Designing a nanobody against a helix-turn-helix regulator

Our target is a helix-turn-helix transcriptional regulator from Bacillaceae, or possibly one domain of it. The site is a helix near its N-terminus, together with neighboring strands and loops.

The target sequence: MNLKCNLKWLIPKSGKNQNEIANQMGVSKQMFSNWVSGRNYMRVDKAYKLAKILNVKVDDLYEEIDITDISK

The starting nanobody, 123 residues long: QVQLQESGGGLVQAGDSLRLSCAASGRISSFSGVGWFRQAPGKEREFVAASISRKLYADSVKGRFTISRNNAKNTVYLQMNSLKPEDTAVYYCVAPTYSDVDDNGDADDIEYWGQGTQVTVSS

The two are predicted to dock like this:
């Protein structure tokens, strides 16, 4: 299963600085950047914490890529 | 590869409505996500709305702005109702790449932006 990370939209929607969020999460800027880029998925406990910081649901953080919707 | 062109901006009075359009060319799927940012003079760009699996809005525009899209026309719309002077800005259409991964892991490296359309709301 491939997931697209929605943090590129959710972080600016929150109005918060990415470094501020990484600090609140207790993680390095590099680790947080890897989540945003999709290099790494976050553990489920981190996902719930981040969703709370961003005032969203965990389900909002990732979008499943649907192969049938990729082609036009 | 992907080109975005905004239209529909103009000078209006407070309380008026405008509809912005963003026409895209190239390979943008309905799930790549398209959104709008705006930038007022002397301010940083701020998020306005995005259409992904669901619709997202900045708190400042929620209830007044509606994002929609027509996938057959490869076009995204932003319906702006009850406009206020603080909505004055250049509005940009943005489409991040669907499957690209940058080498640095920086989420800002691979995005397509339009040239912008000016919206001016006078009192």
């Amino acid at each position: 299963m491939n997931l697209k990370c929605n943090l590129k939209w959710l972080i600016p929607k929150s109005g918060k600085n990415q470094n501020e969020i990484a600090n609140q999460m207790g993680v390095s800027k590099q680790m947080f950047s890897n989540w945003v880029s999709g290099r790494n998925y976050m553990r489920v406990d981190k996902a719930y914490k981040l969703a709370k910081i961003l005032n969203v649901k965990v389900d909002d953080l990732y979008e499943e890529i649907d192969i049938t919707d990729i082609s036009k | 590869q992907v080109q975005l062109q905004e239209s529909g901006g103009g000078l209006v009075q407070a309380g008026d409505s405008l509809r912005l359009s963003c026409a895209a060319s190239g390979r943008i799927s309905s799930f790549s996500g398209v959104g709008w940012f705006r930038q007022a003079p002397g301010k940083e760009r701020e998020f306005v709305a995005a259409s992904i699996s669901r619709k997202l809005y900045a708190d400042s525009v929620k209830g007044r702005f509606t994002i929609s899209r027509n996938n057959a026309k490869n076009t995204v719309y932003l319906q702006m109702n009850s406009l206020k002077p603080e909505d004055t800005a250049v509005y940009y259409c943005v489409a991040p790449t669907y499957s690209d991964v940058d080498d640095n892991g920086d989420a800002d490296d691979i995005e397509y932006w339009g040239q912008g359309t000016q919206v001016t709301v006078s009192s």

Numbering runs sequentially along each chain. All structures and binding effects here are computed, and only experiments could confirm them.

At the outset, the binder's framework, CDR2 and CDR3 gather around the target's Trp9, Pro12 and Lys13, with further contacts to its Lys4 and Asp60. Mutations are always in the binder, and each variant is built on and compared with the working design, the best so far.

1. We begin with P96D in CDR3, where the proline rests against the target's Trp9. The variant comes out far ahead in the prediction and becomes the working design. The pose shifts, and Asp96 forms salt bridges with target Lys4 and Lys8. A negative charge probably suits this lysine-rich patch.

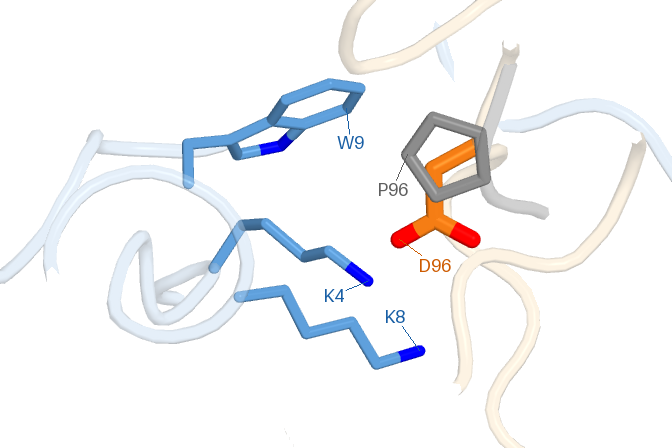
P96D beside target Lys4, Lys8 and Trp9, with the old side chain gray, the new one orange and target residues blue. Throughout, dashed lines are the polar contacts of just the one model drawn; a bond that most other predictions lack is treated as absent in the text.

2. Next come V34T, R54N, Y98T and I110E. Val34 grazes target Trp9, Arg54 pairs with target Asp60, Tyr98 lies against target Lys4 and Ile65, and Ile110 against target Lys8 and Trp9. This variant scores far below the working design. The pose moves, the Asp60 salt bridge disappears and packing thins at positions 98 and 110; any of these could contribute.

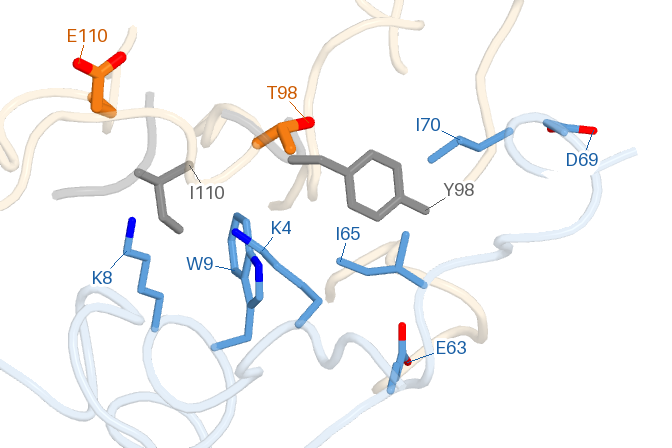
Y98T and I110E with target Lys4, Lys8, Trp9 and Ile65.

3. Now take G35I, I52T, R54E and D106T. On the target, Gly35 brushes Trp9, Ile52 contacts Asn6 and Trp9, Arg54 bridges to Asp60, and Asp106 skims Lys8, Gln18 and Val36. Predicted affinity is far lower. No reliable pose emerges, so repulsion between binder Glu54 and target Asp60 is only a guess.

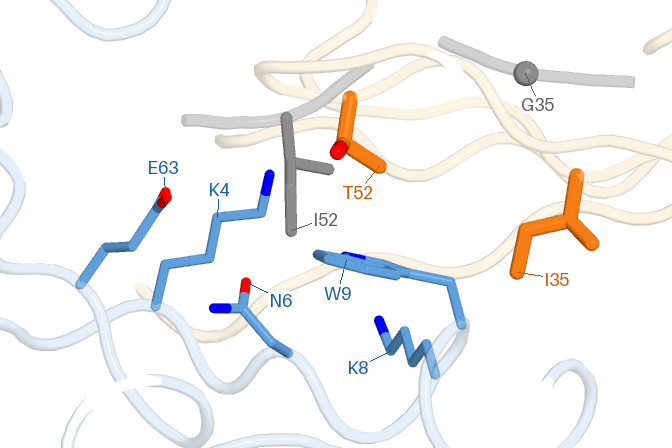
I52T and G35I near target Asn6 and Trp9.

4. N104D changes a CDR3 asparagine that lightly touches target Ser33. The prediction is about level, and we keep the working design. Asp104 makes a backbone hydrogen bond with that serine, for no evident benefit.

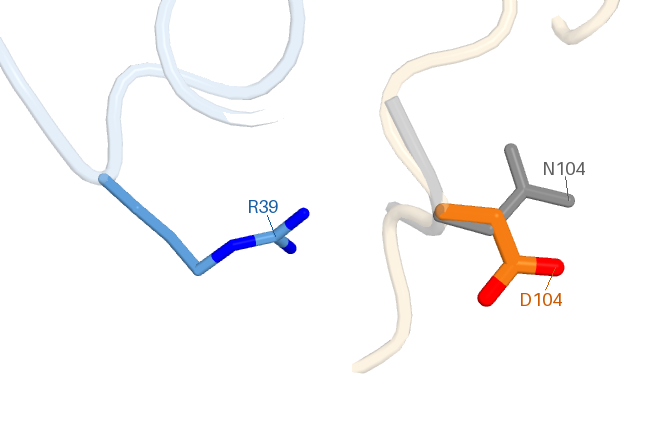
N104D with target Arg39.

5. G33W replaces a CDR1 glycine at the edge of target Trp9. The result is a far poorer predicted binder. The tryptophan contacts target Lys4, Cys5 and Trp9 and hydrogen-bonds to Asn6, but binder Ser32, Ile52 and Leu56 each lose packing. Its bulk seems to displace its neighbors.

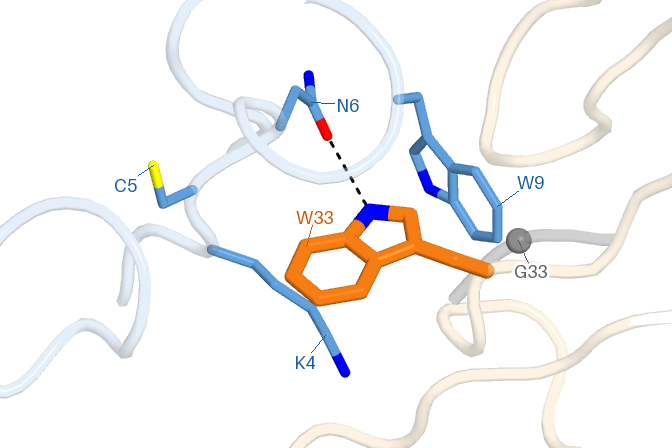
G33W among target Lys4, Cys5, Asn6 and Trp9.

6. Consider S53G, Y57P, T97S and G105I. Ser53 sits against target Glu63 and Tyr57 grazes target Lys13, while Thr97 makes a backbone hydrogen bond to target Lys4, and Gly105 to target Gln18 and Ser33. The variant falls far behind in the prediction. In a shifted pose those bonds vanish, as does Asp96's bridge to target Lys4, suggesting that CDR3 is unseated.

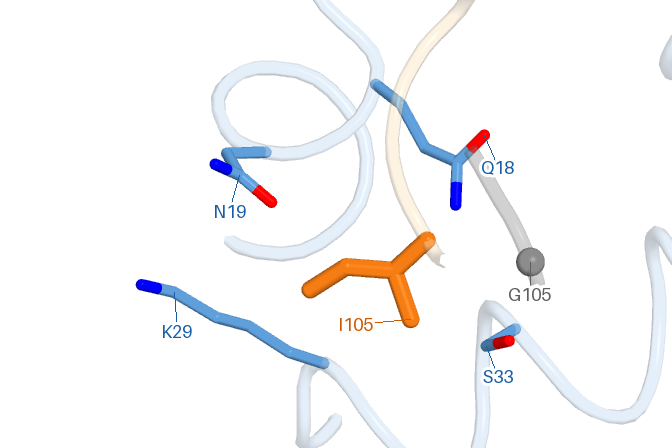
G105I near target Gln18 and Ser33, with the old binder laid onto the new pose.

7. L56P alters a CDR2 leucine lying against target Lys13. It is inferior by the score. Proline keeps that contact and adds target Leu10, yet binder Asp96 and Thr97 lose their bonds to target Lys4. Its rigid backbone may alter how the whole binder sits.

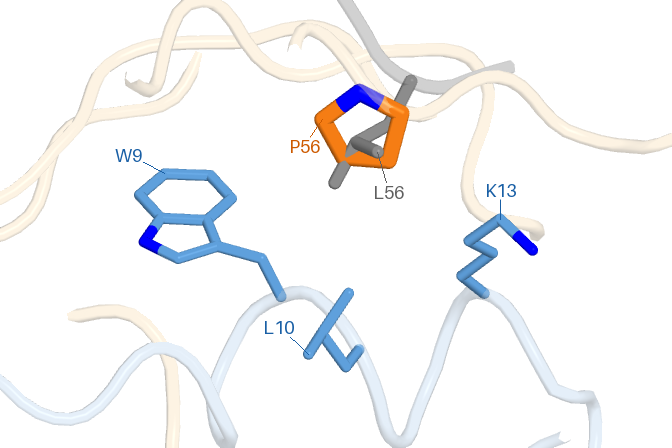
L56P with target Trp9, Leu10 and Lys13.

8. With S32Y we change a CDR1 serine that touches target Lys4. Predicted affinity is higher, and this becomes the working design. Tyr32 spans target Lys4, Asn6 and Glu63 and hydrogen-bonds to Asn6. Binder Asp96 meanwhile trades its bridge to target Lys8 for a hydrogen bond to Trp9. A broad ring with a polar tip appears to fit this polar surface.

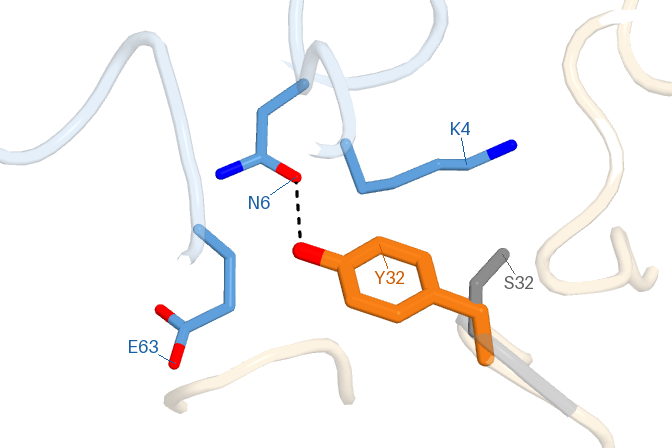
S32Y with target Lys4, Asn6 and Glu63.

9. Here we combine G35W, I52F, D102I and I110M. Gly35, Ile52 and Ile110 all border target Trp9, Ile52 also meets target Asn6, and Asp102 has no lasting contact. The variant is far inferior by the score. Its placement is uncertain, so crowding around Trp9 is plausible but unproven.

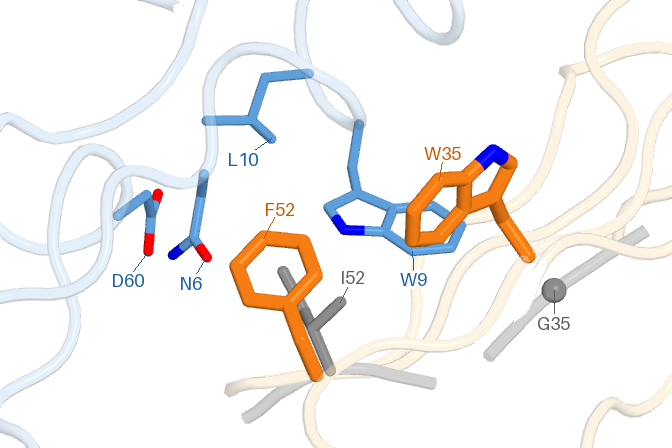
I52F and G35W near target Asn6 and Trp9, with the variant laid onto the earlier design's pose.

10. A95W replaces a CDR3 alanine that just reaches target Trp9. It scores far below the working design. The new ring finds no stable partner on the target, and binder Asp96 loses its hydrogen bond to Trp9. The added bulk may disturb the base of the loop.

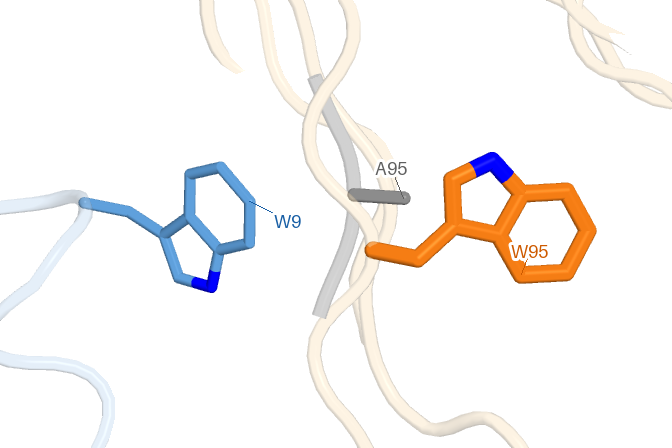
A95W and target Trp9.

11. Next are R54G, D96N, D102G and D109E. Arg54 pairs with target Asp60, Asp96 engages target Lys4 and Trp9, Asp102 lacks a regular partner, and Asp109 skims target Lys8. Predicted affinity is much lower. Gly102 gains backbone hydrogen bonds with target Ser37 and Arg39, but the salt bridges at positions 54 and 96 are gone, probably the greater loss.

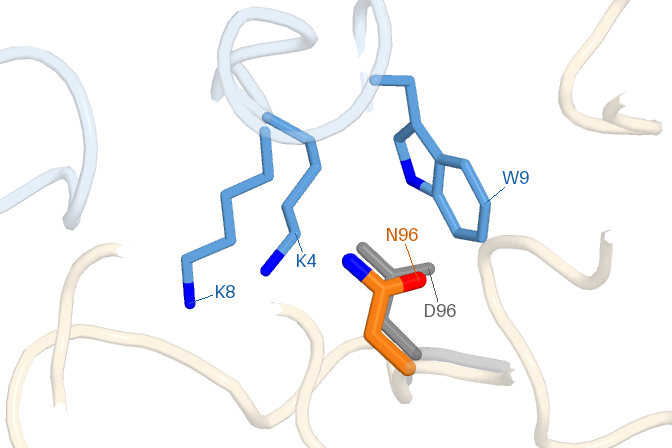
D96N with target Lys4, Lys8 and Trp9.

12. Now try Y32H, I52L, D109H and I110Y. On the target, Tyr32 covers Lys4, Asn6 and Glu63, Ile52 meets Asn6 and Trp9, Asp109 grazes Lys8, and Ile110 leans on Trp9. This is a much poorer predicted binder. The pose shifts, and Leu52 preserves its contacts. His32 loses the bond to target Asn6 and Tyr110 loses Trp9, making those two likelier causes.

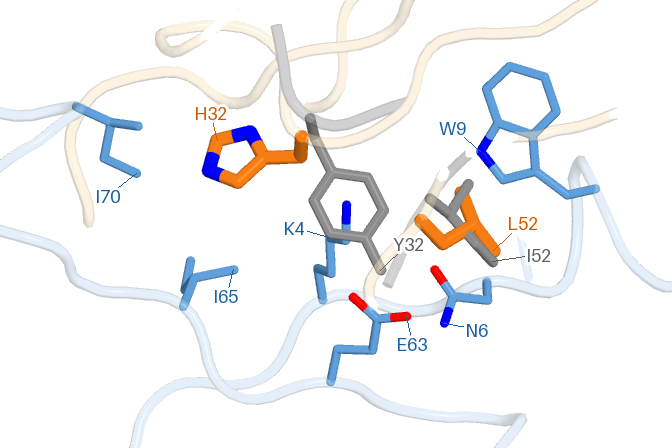
Y32H and I52L with target Lys4, Asn6, Trp9 and Glu63.

13. Y32S, G33A, R54S and D96R come together. Tyr32 bonds to target Asn6, Gly33 brushes target Trp9, and Arg54 and Asp96 pair with target Asp60 and Lys4 respectively. The variant ends far behind in the prediction. The pose moves and those polar links break. Arg96 also puts positive charge beside target Lys8, which is probably unfavorable.

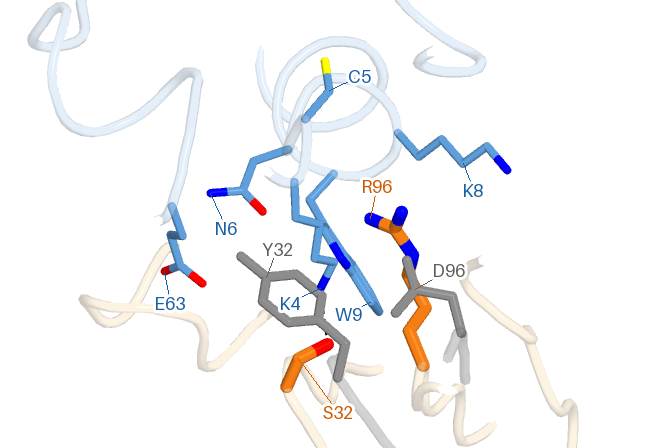
D96R and Y32S with target Lys4, Asn6, Lys8 and Trp9.

14. Y98F removes the hydroxyl from a CDR3 ring resting on target Ile65 and Asp69. The two designs score about alike, so the tyrosine stays. Phe98 holds both contacts and adds target Ile70, suggesting that the hydroxyl is dispensable.

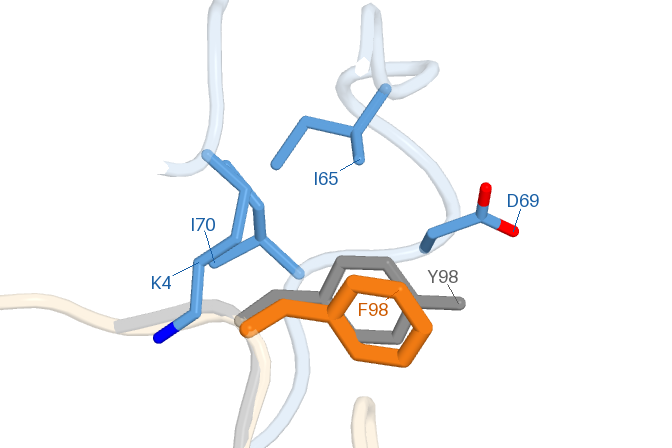
Y98F with target Ile65, Asp69 and Ile70.

15. Y32L replaces the ring spanning target Lys4, Asn6 and Glu63. It comes out behind in the prediction. Of those three, leucine reaches only Lys4, and its side chain cannot hydrogen-bond. Hydrophobic bulk alone seems insufficient here.

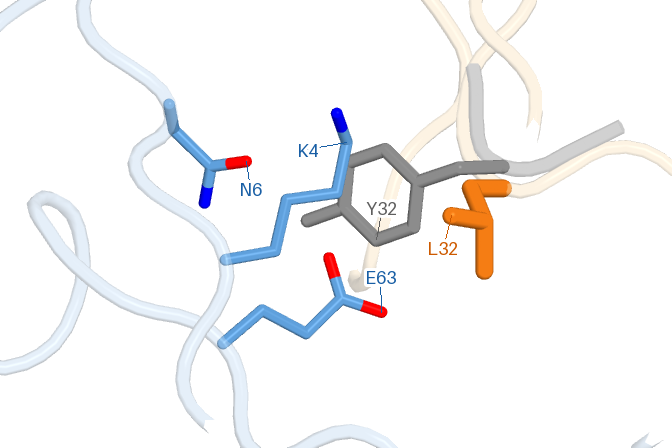
Y32L with target Lys4, Asn6 and Glu63.

16. We turn to V34M, I52L, R54K and D108N. On the target, Val34 skims Trp9, Ile52 contacts Asn6 and Trp9, Arg54 pairs with Asp60, and Asp108 grazes Lys8. The variant is superior by the score, and all four mutations enter the working design. The first three preserve their contacts, while Asn108 hydrogen-bonds to target Gln18 and Ser33 and packs against Ser33 and Val36. Its amide, both donor and acceptor, may explain the gain, though no variant isolates it.

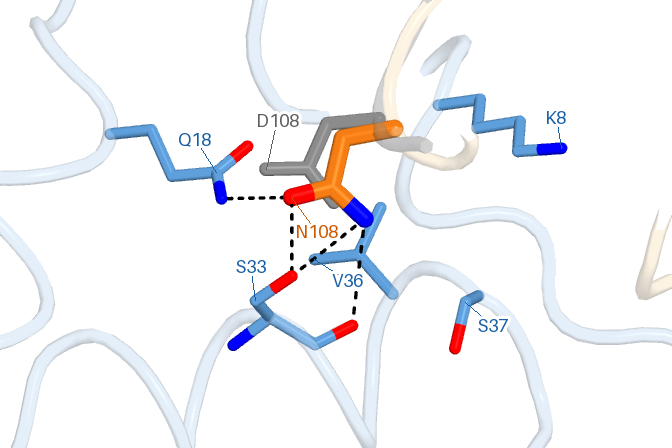
D108N with target Lys8, Gln18, Ser33 and Val36.

17. Take Y32Q, A50I, S53G and Y98D. Tyr32 spans target Lys4, Asn6 and Glu63, Ala50 touches target Trp9, Ser53 bonds to target Glu63, and Tyr98 covers target Ile65 and Asp69. The variant scores far below the working design. The pose shifts and new salt bridges form, including binder Lys54 with target Asp59. They apparently cannot replace the packing lost with the two tyrosines.

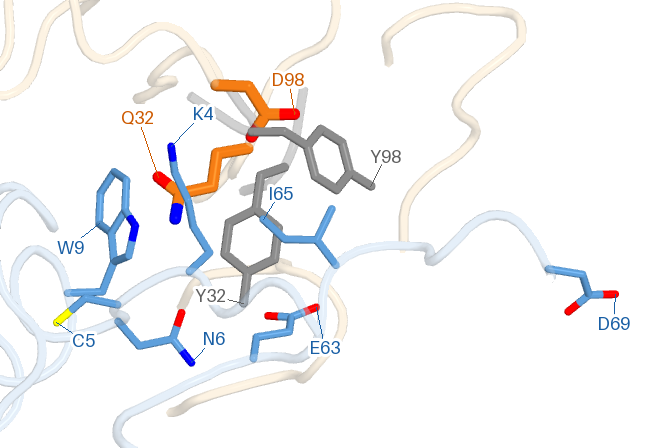
Y32Q and Y98D with target Lys4, Asn6, Glu63, Ile65 and Asp69.

18. Y32S, L52I, D96P and N108D each restore a starting residue. On the target, Tyr32 bonds to Asn6, Leu52 meets Asn6 and Trp9, Asp96 holds Lys4 and Trp9, and Asn108 bonds to Gln18 and Ser33. Predicted affinity is far lower. In the altered pose Ile52 keeps its contacts, but the other three positions lose their polar bonds, consistent with the earlier gains.

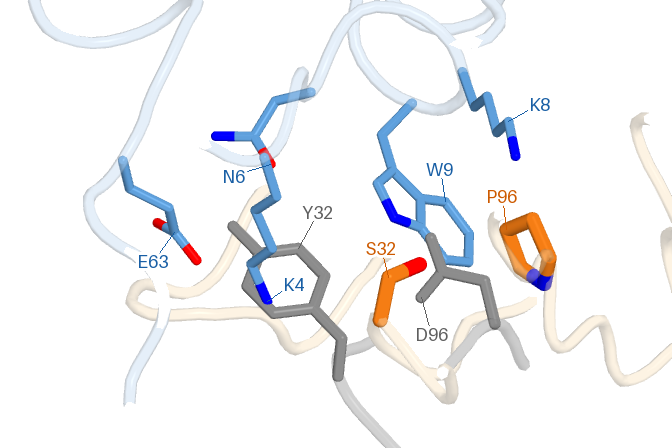
Y32S and D96P with target Lys4, Asn6, Lys8 and Trp9.

19. I28L changes a CDR1 residue with no persistent target contact. Predicted affinity is essentially unchanged, and we retain the isoleucine. Leucine also stays clear of the target. Binder Ser29 lets go of target Lys72, so that contact probably matters little.

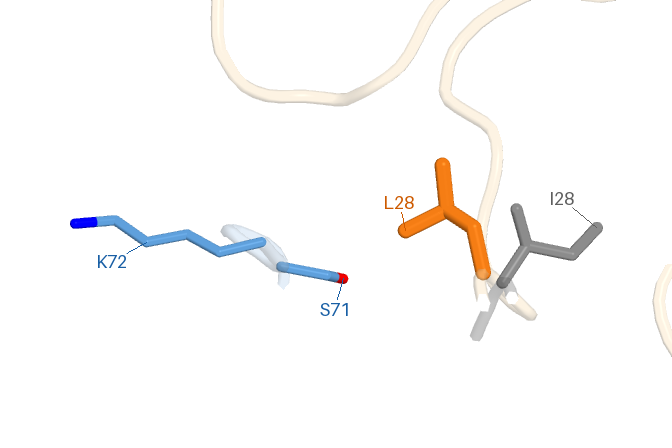
I28L with target Ser71 and Lys72.

The best design overall is variant 16, carrying S32Y, V34M, I52L, R54K, P96D and D108N. It is a far better predicted binder than the start, and its interface is modelled with confidence.

Its sequence: QVQLQESGGGLVQAGDSLRLSCAASGRISSFYGMGWFRQAPGKEREFVAASLSKKLYADSVKGRFTISRNNAKNTVYLQMNSLKPEDTAVYYCVADTYSDVDDNGDANDIEYWGQGTQVTVSS

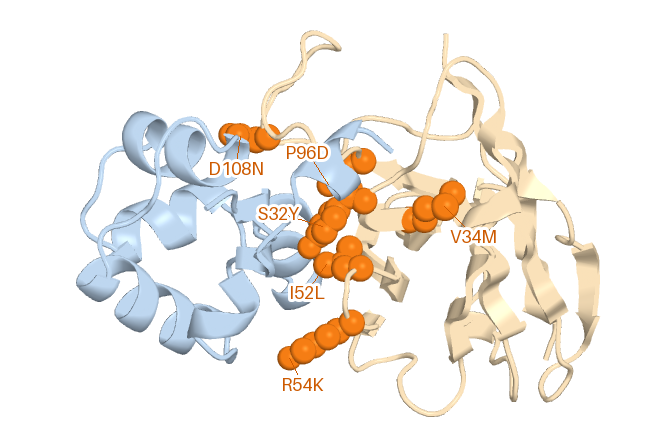
The final complex, with the target pale blue, the binder pale orange and side chains that differ from the start as orange spheres.

So what does this target want? The predictions favor nonpolar packing around its Trp9, supplied by binder Ala50, Leu52, Val94 and Ile110, with binder Phe37, Phe47 and Leu56 covering its Pro12 and Lys13. Around that core, the clearest preferences are aspartate at binder position 96, facing target Lys4 and Trp9, and tyrosine at 32, reaching target Asn6 and Glu63.

With less direct evidence, the predictions favor a positive side chain at binder position 54 for target Asp60, an aromatic ring at 98 for target Ile65, and asparagine at 108 for target Gln18 and Ser33. They disfavor tryptophan at 33 or 95, proline at 56, and combinations that sacrifice the salt bridges. Above all, they argue against adding contacts that dislodge the ones already in place.